# A nanobody against a putative PIN family toxin

## The starting design and its site

The target is a putative toxin component of a toxin-antitoxin system, from the PIN family in Chloroflexota, and the sequence may cover just one domain.

Target sequence: MIVVLDTSVIISALLSAEGPPAQIIDLWEAGVFDVAISTPLLDELKRALDYPQVKKFQKMTPDEINTLLGRWSTLSVYVEPEVALEVVEDDPDDNRVLECAVAAKANYIISGDKHLLDLGEYRGIEVLPPAGFIVLLSL

Starting nanobody: DVQLQESGGGLVQAGGSLRLSCAASGSILDFALVGWWRQAPGKEREFVARIRRGESPELADSVKGRFTISIDSAENTLALQMNRLKPEDTAVYYCFAFKLKIYWGQGTQVTVSS

Every structure and outcome here is a computational prediction, judged at the interface rather than measured. Numbering runs sequentially along each chain, without an antibody scheme.

The binder sits across target residues 23 to 32 and the C-terminal helix. In CDR3, F98 lies against target L27, I134, L137 and S138, with binder L100 and I102 alongside. CDR2 arginines 50, 52 and 53 hydrogen bond to the target backbone at G31, V32 and S138 respectively. Framework W37 and F47 cover target A30, and binder R45 forms salt bridges with target D26 and E29.

## The CDRs around target V32 and the C-terminus

The first mutant, R to W at position 52 with F to W at position 98, may render the binder far less potent than the starting design, which remains the running best. Binder R52 bonds to target V32, while F98 occupies a largely hydrophobic patch. The mutant has no reliable pose, so crowding by a larger ring at 98 is only one possibility.

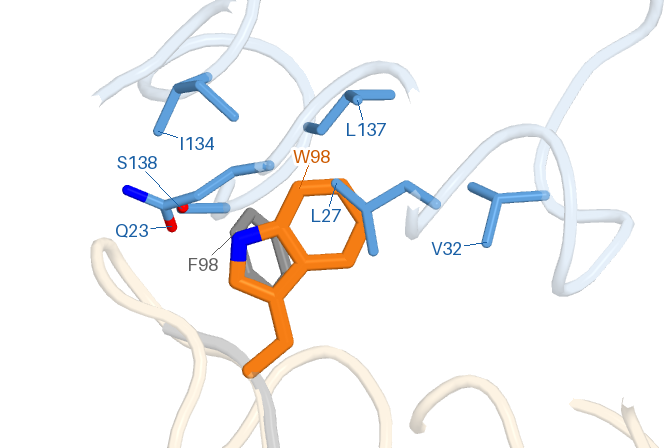
F to W at position 98 near target L27, I134 and L137, with the old side chain gray, the new one orange and target residues blue. Only one of the repeated predictions is pictured each time, with dashes for its possible hydrogen bonds; the text counts only contacts that most of the models share.

Here's what L to Y at position 33, R to Y at position 53 and F to I at position 96 do together: they lower predicted affinity. The original residues touch target V32, bond to the S138 backbone and graze A30, respectively. The new placement is uncertain and the cause unresolved, and none is kept.

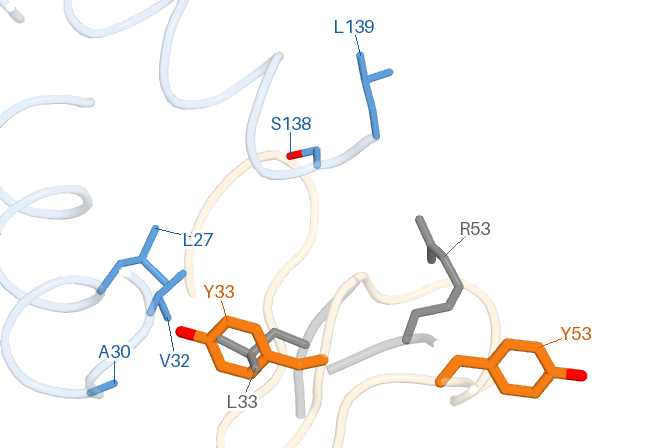
L to Y at position 33 and R to Y at position 53, near target V32, S138 and L139.

The mutant with A to P at position 32, L to V at position 33 and R to Y at position 52 should bind more avidly, and becomes the running best. Binder P32 and V33 retain the contacts with target S138 and V32. Y52 keeps the bond to the target V32 backbone and now packs against M1. The pose shifts: binder R50 gains a salt bridge to target D34, and E58 bonds to the M1 backbone, while F98 leaves I134. The gain may belong to this rearrangement as a whole.

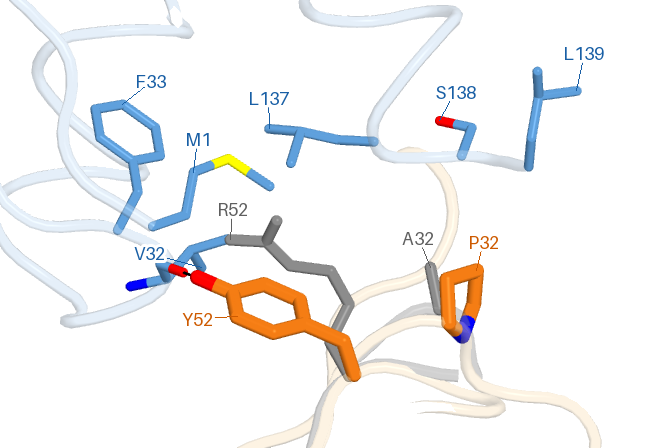
R to Y at position 52 and A to P at position 32, near target M1, V32 and S138.

Y to Q at position 52 with K to R at position 101 may render the binder far less potent, and the running best stands. No dependable pose emerges. Binder K101 has no steady contact to lose, so removing the ring that rests on target M1 is the likelier cause.

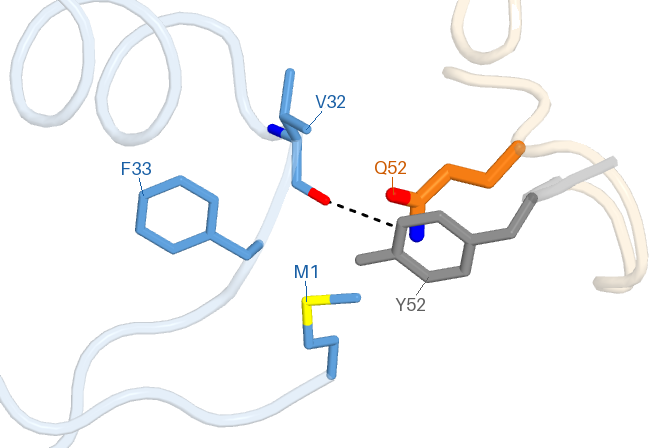
Y to Q at position 52, beside target M1, V32 and F33.

Combining P to T at position 32, R to D at position 53 and L to I at position 100 lowers predicted affinity, so all are dropped. In the running best, these residues meet target S138, the L139 backbone and Q23, respectively. Aspartate cannot donate arginine's side-chain hydrogen bonds, which may matter, but the mutant's pose is too uncertain to tell.

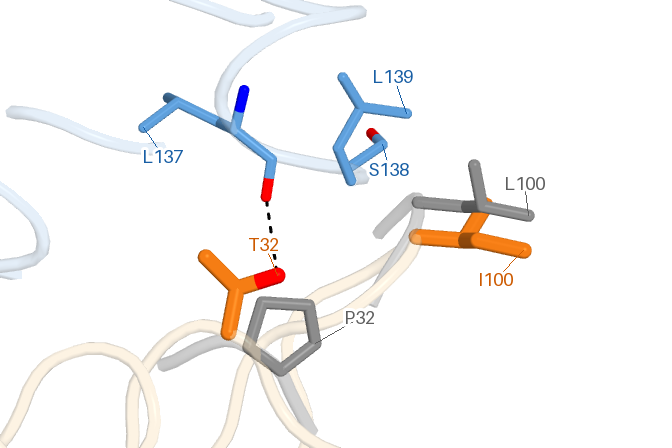
P to T at position 32 and L to I at position 100, near target L137, S138 and L139.

The mutant with V to A at position 33 and F to Y at position 98 should bind far less avidly, and is set aside. Binder V33 touches target V32, and F98 sits against L27 and L137. No clear pose is found. Burying a hydroxyl between those leucines could be costly, though the replacement at 98 is not tested alone.

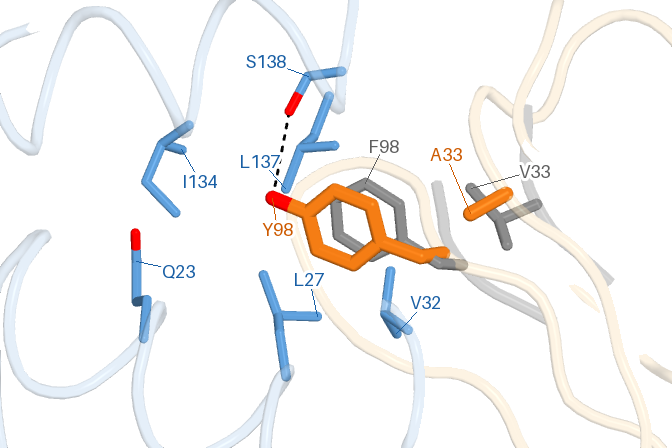
F to Y at position 98 and V to A at position 33, near target L27, V32 and L137.

## CDR1 and CDR2 along target G31 to D34

R to G at position 50 with R to S at position 53 may render the binder far less potent, leaving the running best unchanged. Binder R50 bonds to the target G31 backbone, lies across V32 and F33, and pairs with D34, while R53 bonds to L139. Such short replacements probably cannot reach those partners, and the model finds no settled placement.

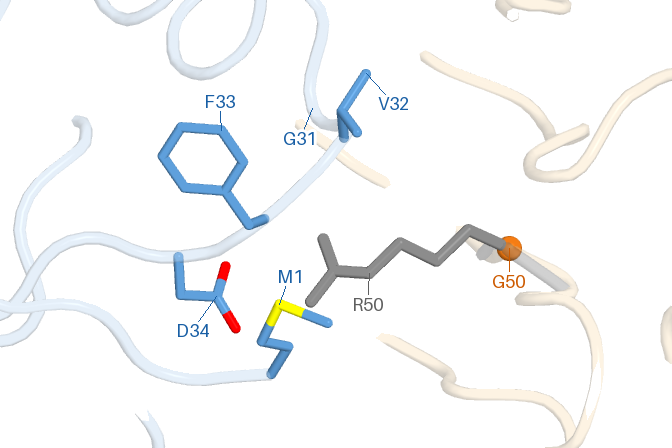
R to G at position 50, beside target G31, V32, F33 and D34.

Here's what P to G at position 32, V to P at position 33 and R to Y at position 50 do: they sharply lower predicted affinity, and are discarded. Tyrosine lacks the charge that pairs with target D34, and moving the proline may reshape CDR1 where it meets target V32 and S138. Without a trustworthy pose, these effects cannot be separated.

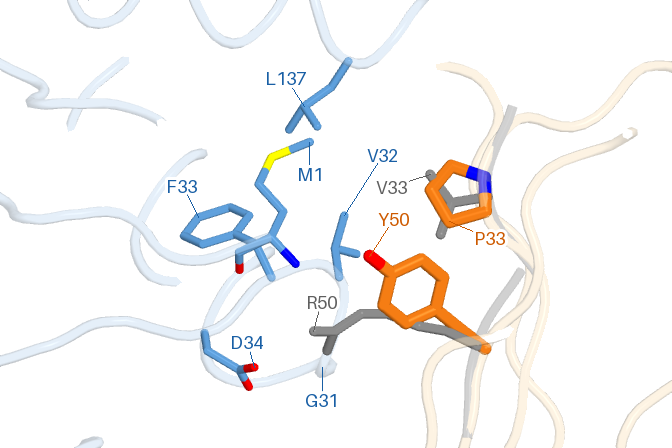
R to Y at position 50 and V to P at position 33, near target G31, V32 and D34.

The mutant with P to K at position 32 and R to N at position 50 should bind far less avidly, and is not kept. Its placement is unresolved. Asparagine can donate hydrogen bonds, but is neutral and perhaps too short to span target G31 and D34. Lysine also puts a charge where proline touches target S138.

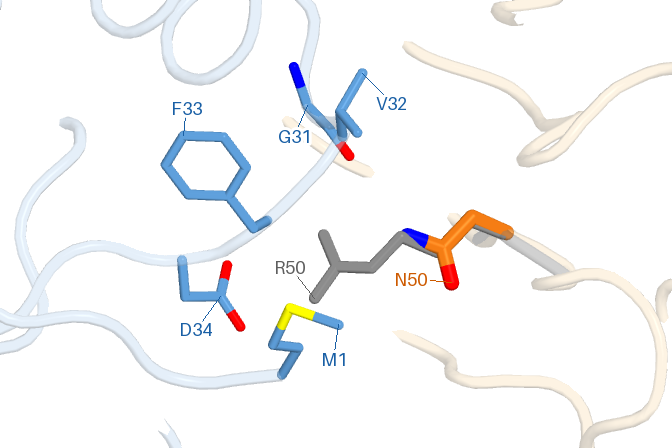
R to N at position 50, beside target G31, F33 and D34.

Y to S at position 52 with F to Q at position 96 may render the binder far less potent, so the running best holds. Serine gives up the ring against target M1, and glutamine makes a position that brushes target A30 to V32 polar. Either loss of nonpolar surface could explain why no firm pose appears.

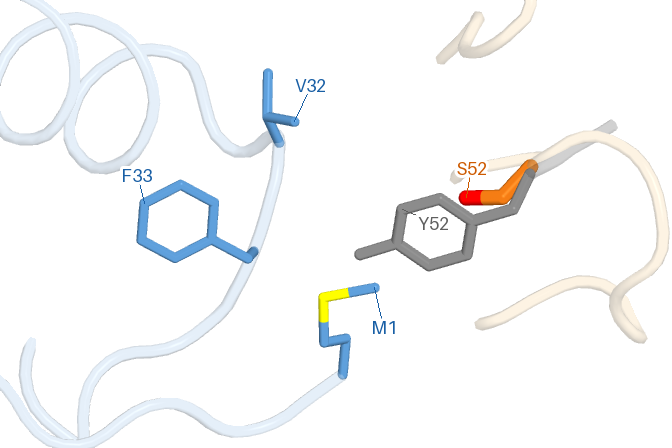
Y to S at position 52, beside target M1, V32 and F33.

Together, V to I at position 33, Y to F at position 52 and K to S at position 99 greatly lower predicted affinity, and none carries forward. Binder V33 touches target V32, while K99 has no lasting contact. Phenylalanine keeps the ring at 52 but has no hydroxyl to offer the target V32 backbone. That loss is a tentative explanation, since the pose is unreliable.

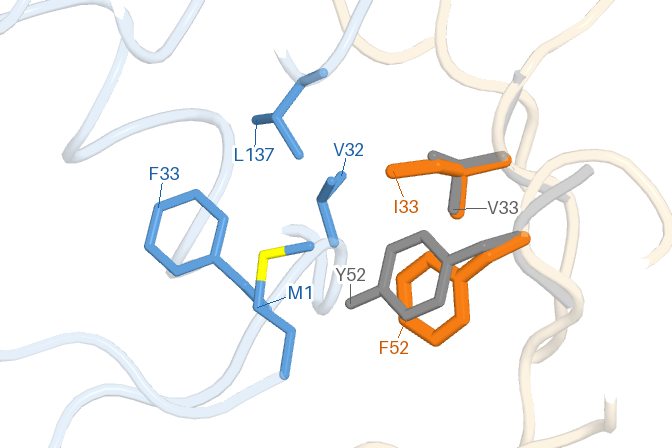
Y to F at position 52 and V to I at position 33, near target M1, V32 and L137.

The mutant with V to L at position 33, Y to W at position 52 and E to Q at position 58 should bind more avidly, and becomes the running best. Binder L33 stays on target V32, and W52 trades M1 and the backbone bond for packing against V32 and L137. Q58 gives up a bond to target M1 but removes a negative charge near D34. As the pose shifts, binder R45 gains a salt bridge to target D26, and R50 bonds to the A30 backbone. The broad ring plausibly suits this hydrophobic spot, which casts suspicion on W98 in the first mutant.

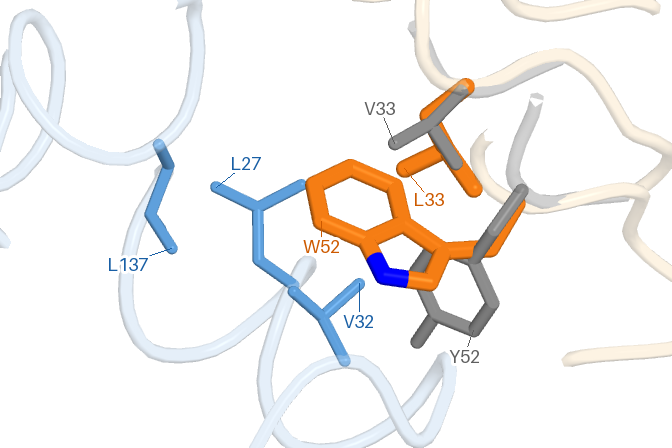
Y to W at position 52 and V to L at position 33, near target L27, V32 and L137.

## CDR2 and CDR3 at target A30 and the terminal helix

Q to K at position 58 with K to R at position 101 may render the binder more potent, and both join the running best. Binder K58 packs against target G31, which glutamine only skims, while position 101 just brushes Q23 before and after. Binder F47 and R50 also gain packing against target E29 and A30. Lysine's reach and charge may suit this acidic neighborhood, though its share is not isolated.

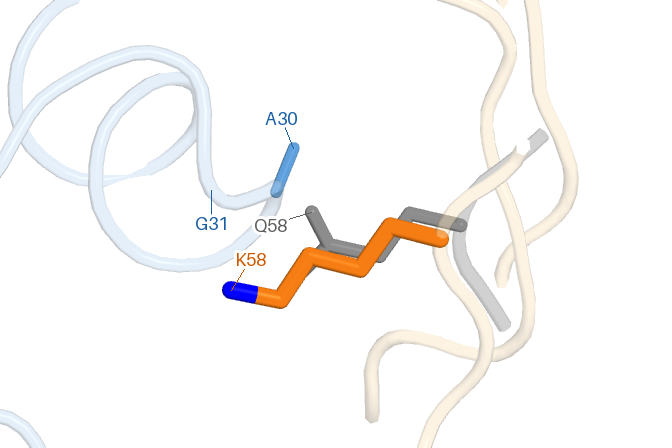
Q to K at position 58, beside target A30 and G31.

Here's what R to Y at position 50 and W to F at position 52 do: they reduce predicted affinity steeply, and neither is retained. No credible pose results. Tyrosine probably cannot reproduce arginine's bonds to the backbone of both target A30 and G31, and phenylalanine offers less surface to V32 and L137.

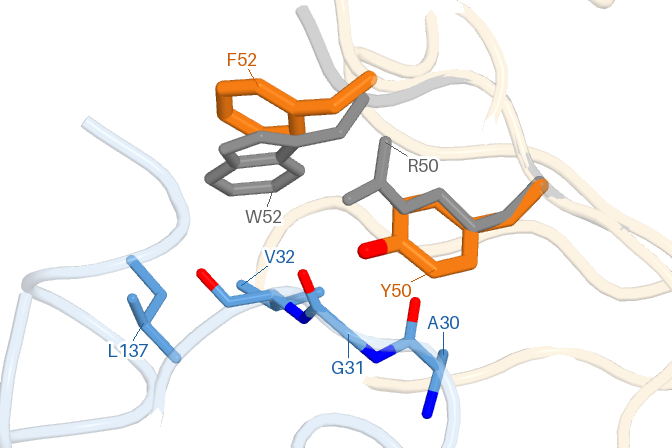
R to Y at position 50 and W to F at position 52, near target A30, G31, V32 and L137.

The mutant with L to A at position 33 and L to F at position 100 should bind more avidly, and becomes the running best. Binder F100 keeps leucine's contacts with target V135 and S138, including the backbone bond, and extends to L139. Binder A33 lets go of target V32, P32 returns to S138, and E44 loses its salt bridge to R71. The added ring contact seems the likelier source of the gain. Alanine's tolerance here also points toward Y98 as the trouble in their earlier pairing.

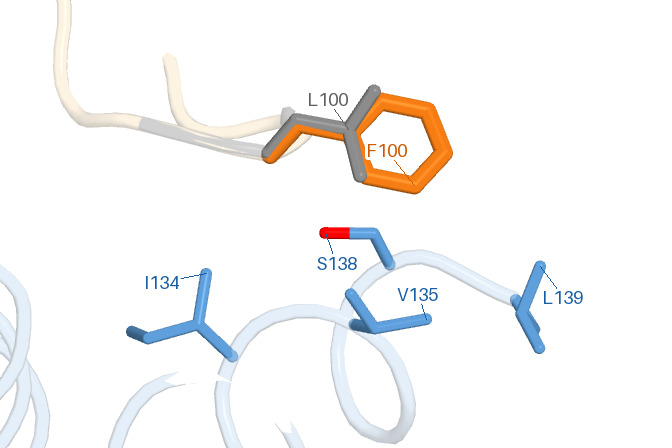
L to F at position 100, beside target V135, S138 and L139.

P to D at position 32 with R to L at position 50 may render the binder far less potent, and the running best stays. Leucine's side chain cannot hydrogen bond to target A30 or G31, and aspartate brings a negative charge beside target S138, near the C-terminus. Either might account for the lack of a convincing pose.

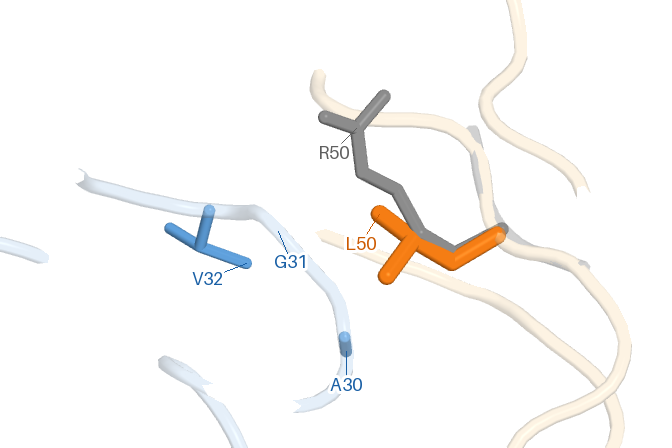
R to L at position 50, beside target A30, G31 and V32.

## The whole complex

The best design overall carries P32, A33, W52, K58, F100 and R101. It has a confidently modelled interface and is predicted to bind far better than the start.

Final sequence: DVQLQESGGGLVQAGGSLRLSCAASGSILDFPAVGWWRQAPGKEREFVARIWRGESPKLADSVKGRFTISIDSAENTLALQMNRLKPEDTAVYYCFAFKFRIYWGQGTQVTVSS

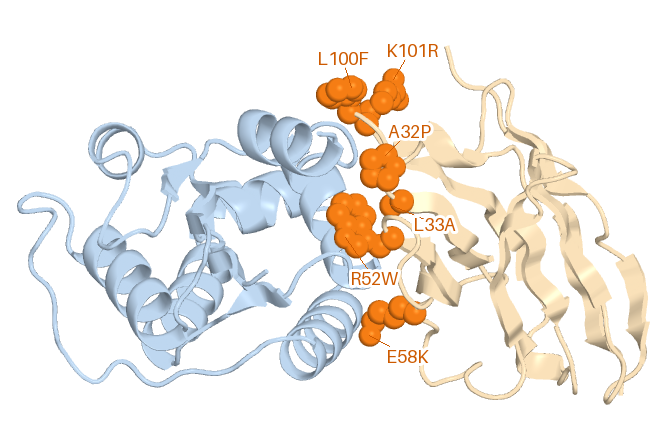
The final complex, with the target pale blue, the binder pale orange and side chains that differ from the start as orange spheres.

## What this target wants

The predictions favor aromatic cover for the target's hydrophobic surface: binder F98 on L27, I134 and L137, W52 on V32 and L137, and F100 on V135 and L139. Binder I102 and framework W37 and F47 extend that cover from target Q23 to A30.

They also favor long, positive side chains: binder R50 and R53 for exposed target backbone, R45 for target D26, and K58 beside G31. Proline suits binder position 32, while 33 accepts alanine, valine or leucine.

The replacements to avoid are those that remove R50 or R53, put small or polar nonaromatic residues such as S or Q at 52, or put W or Y at 98. F at 52 also fares poorly. Each occurs only alongside other replacements, so these warnings are inferences, and the one for R50 is the best supported.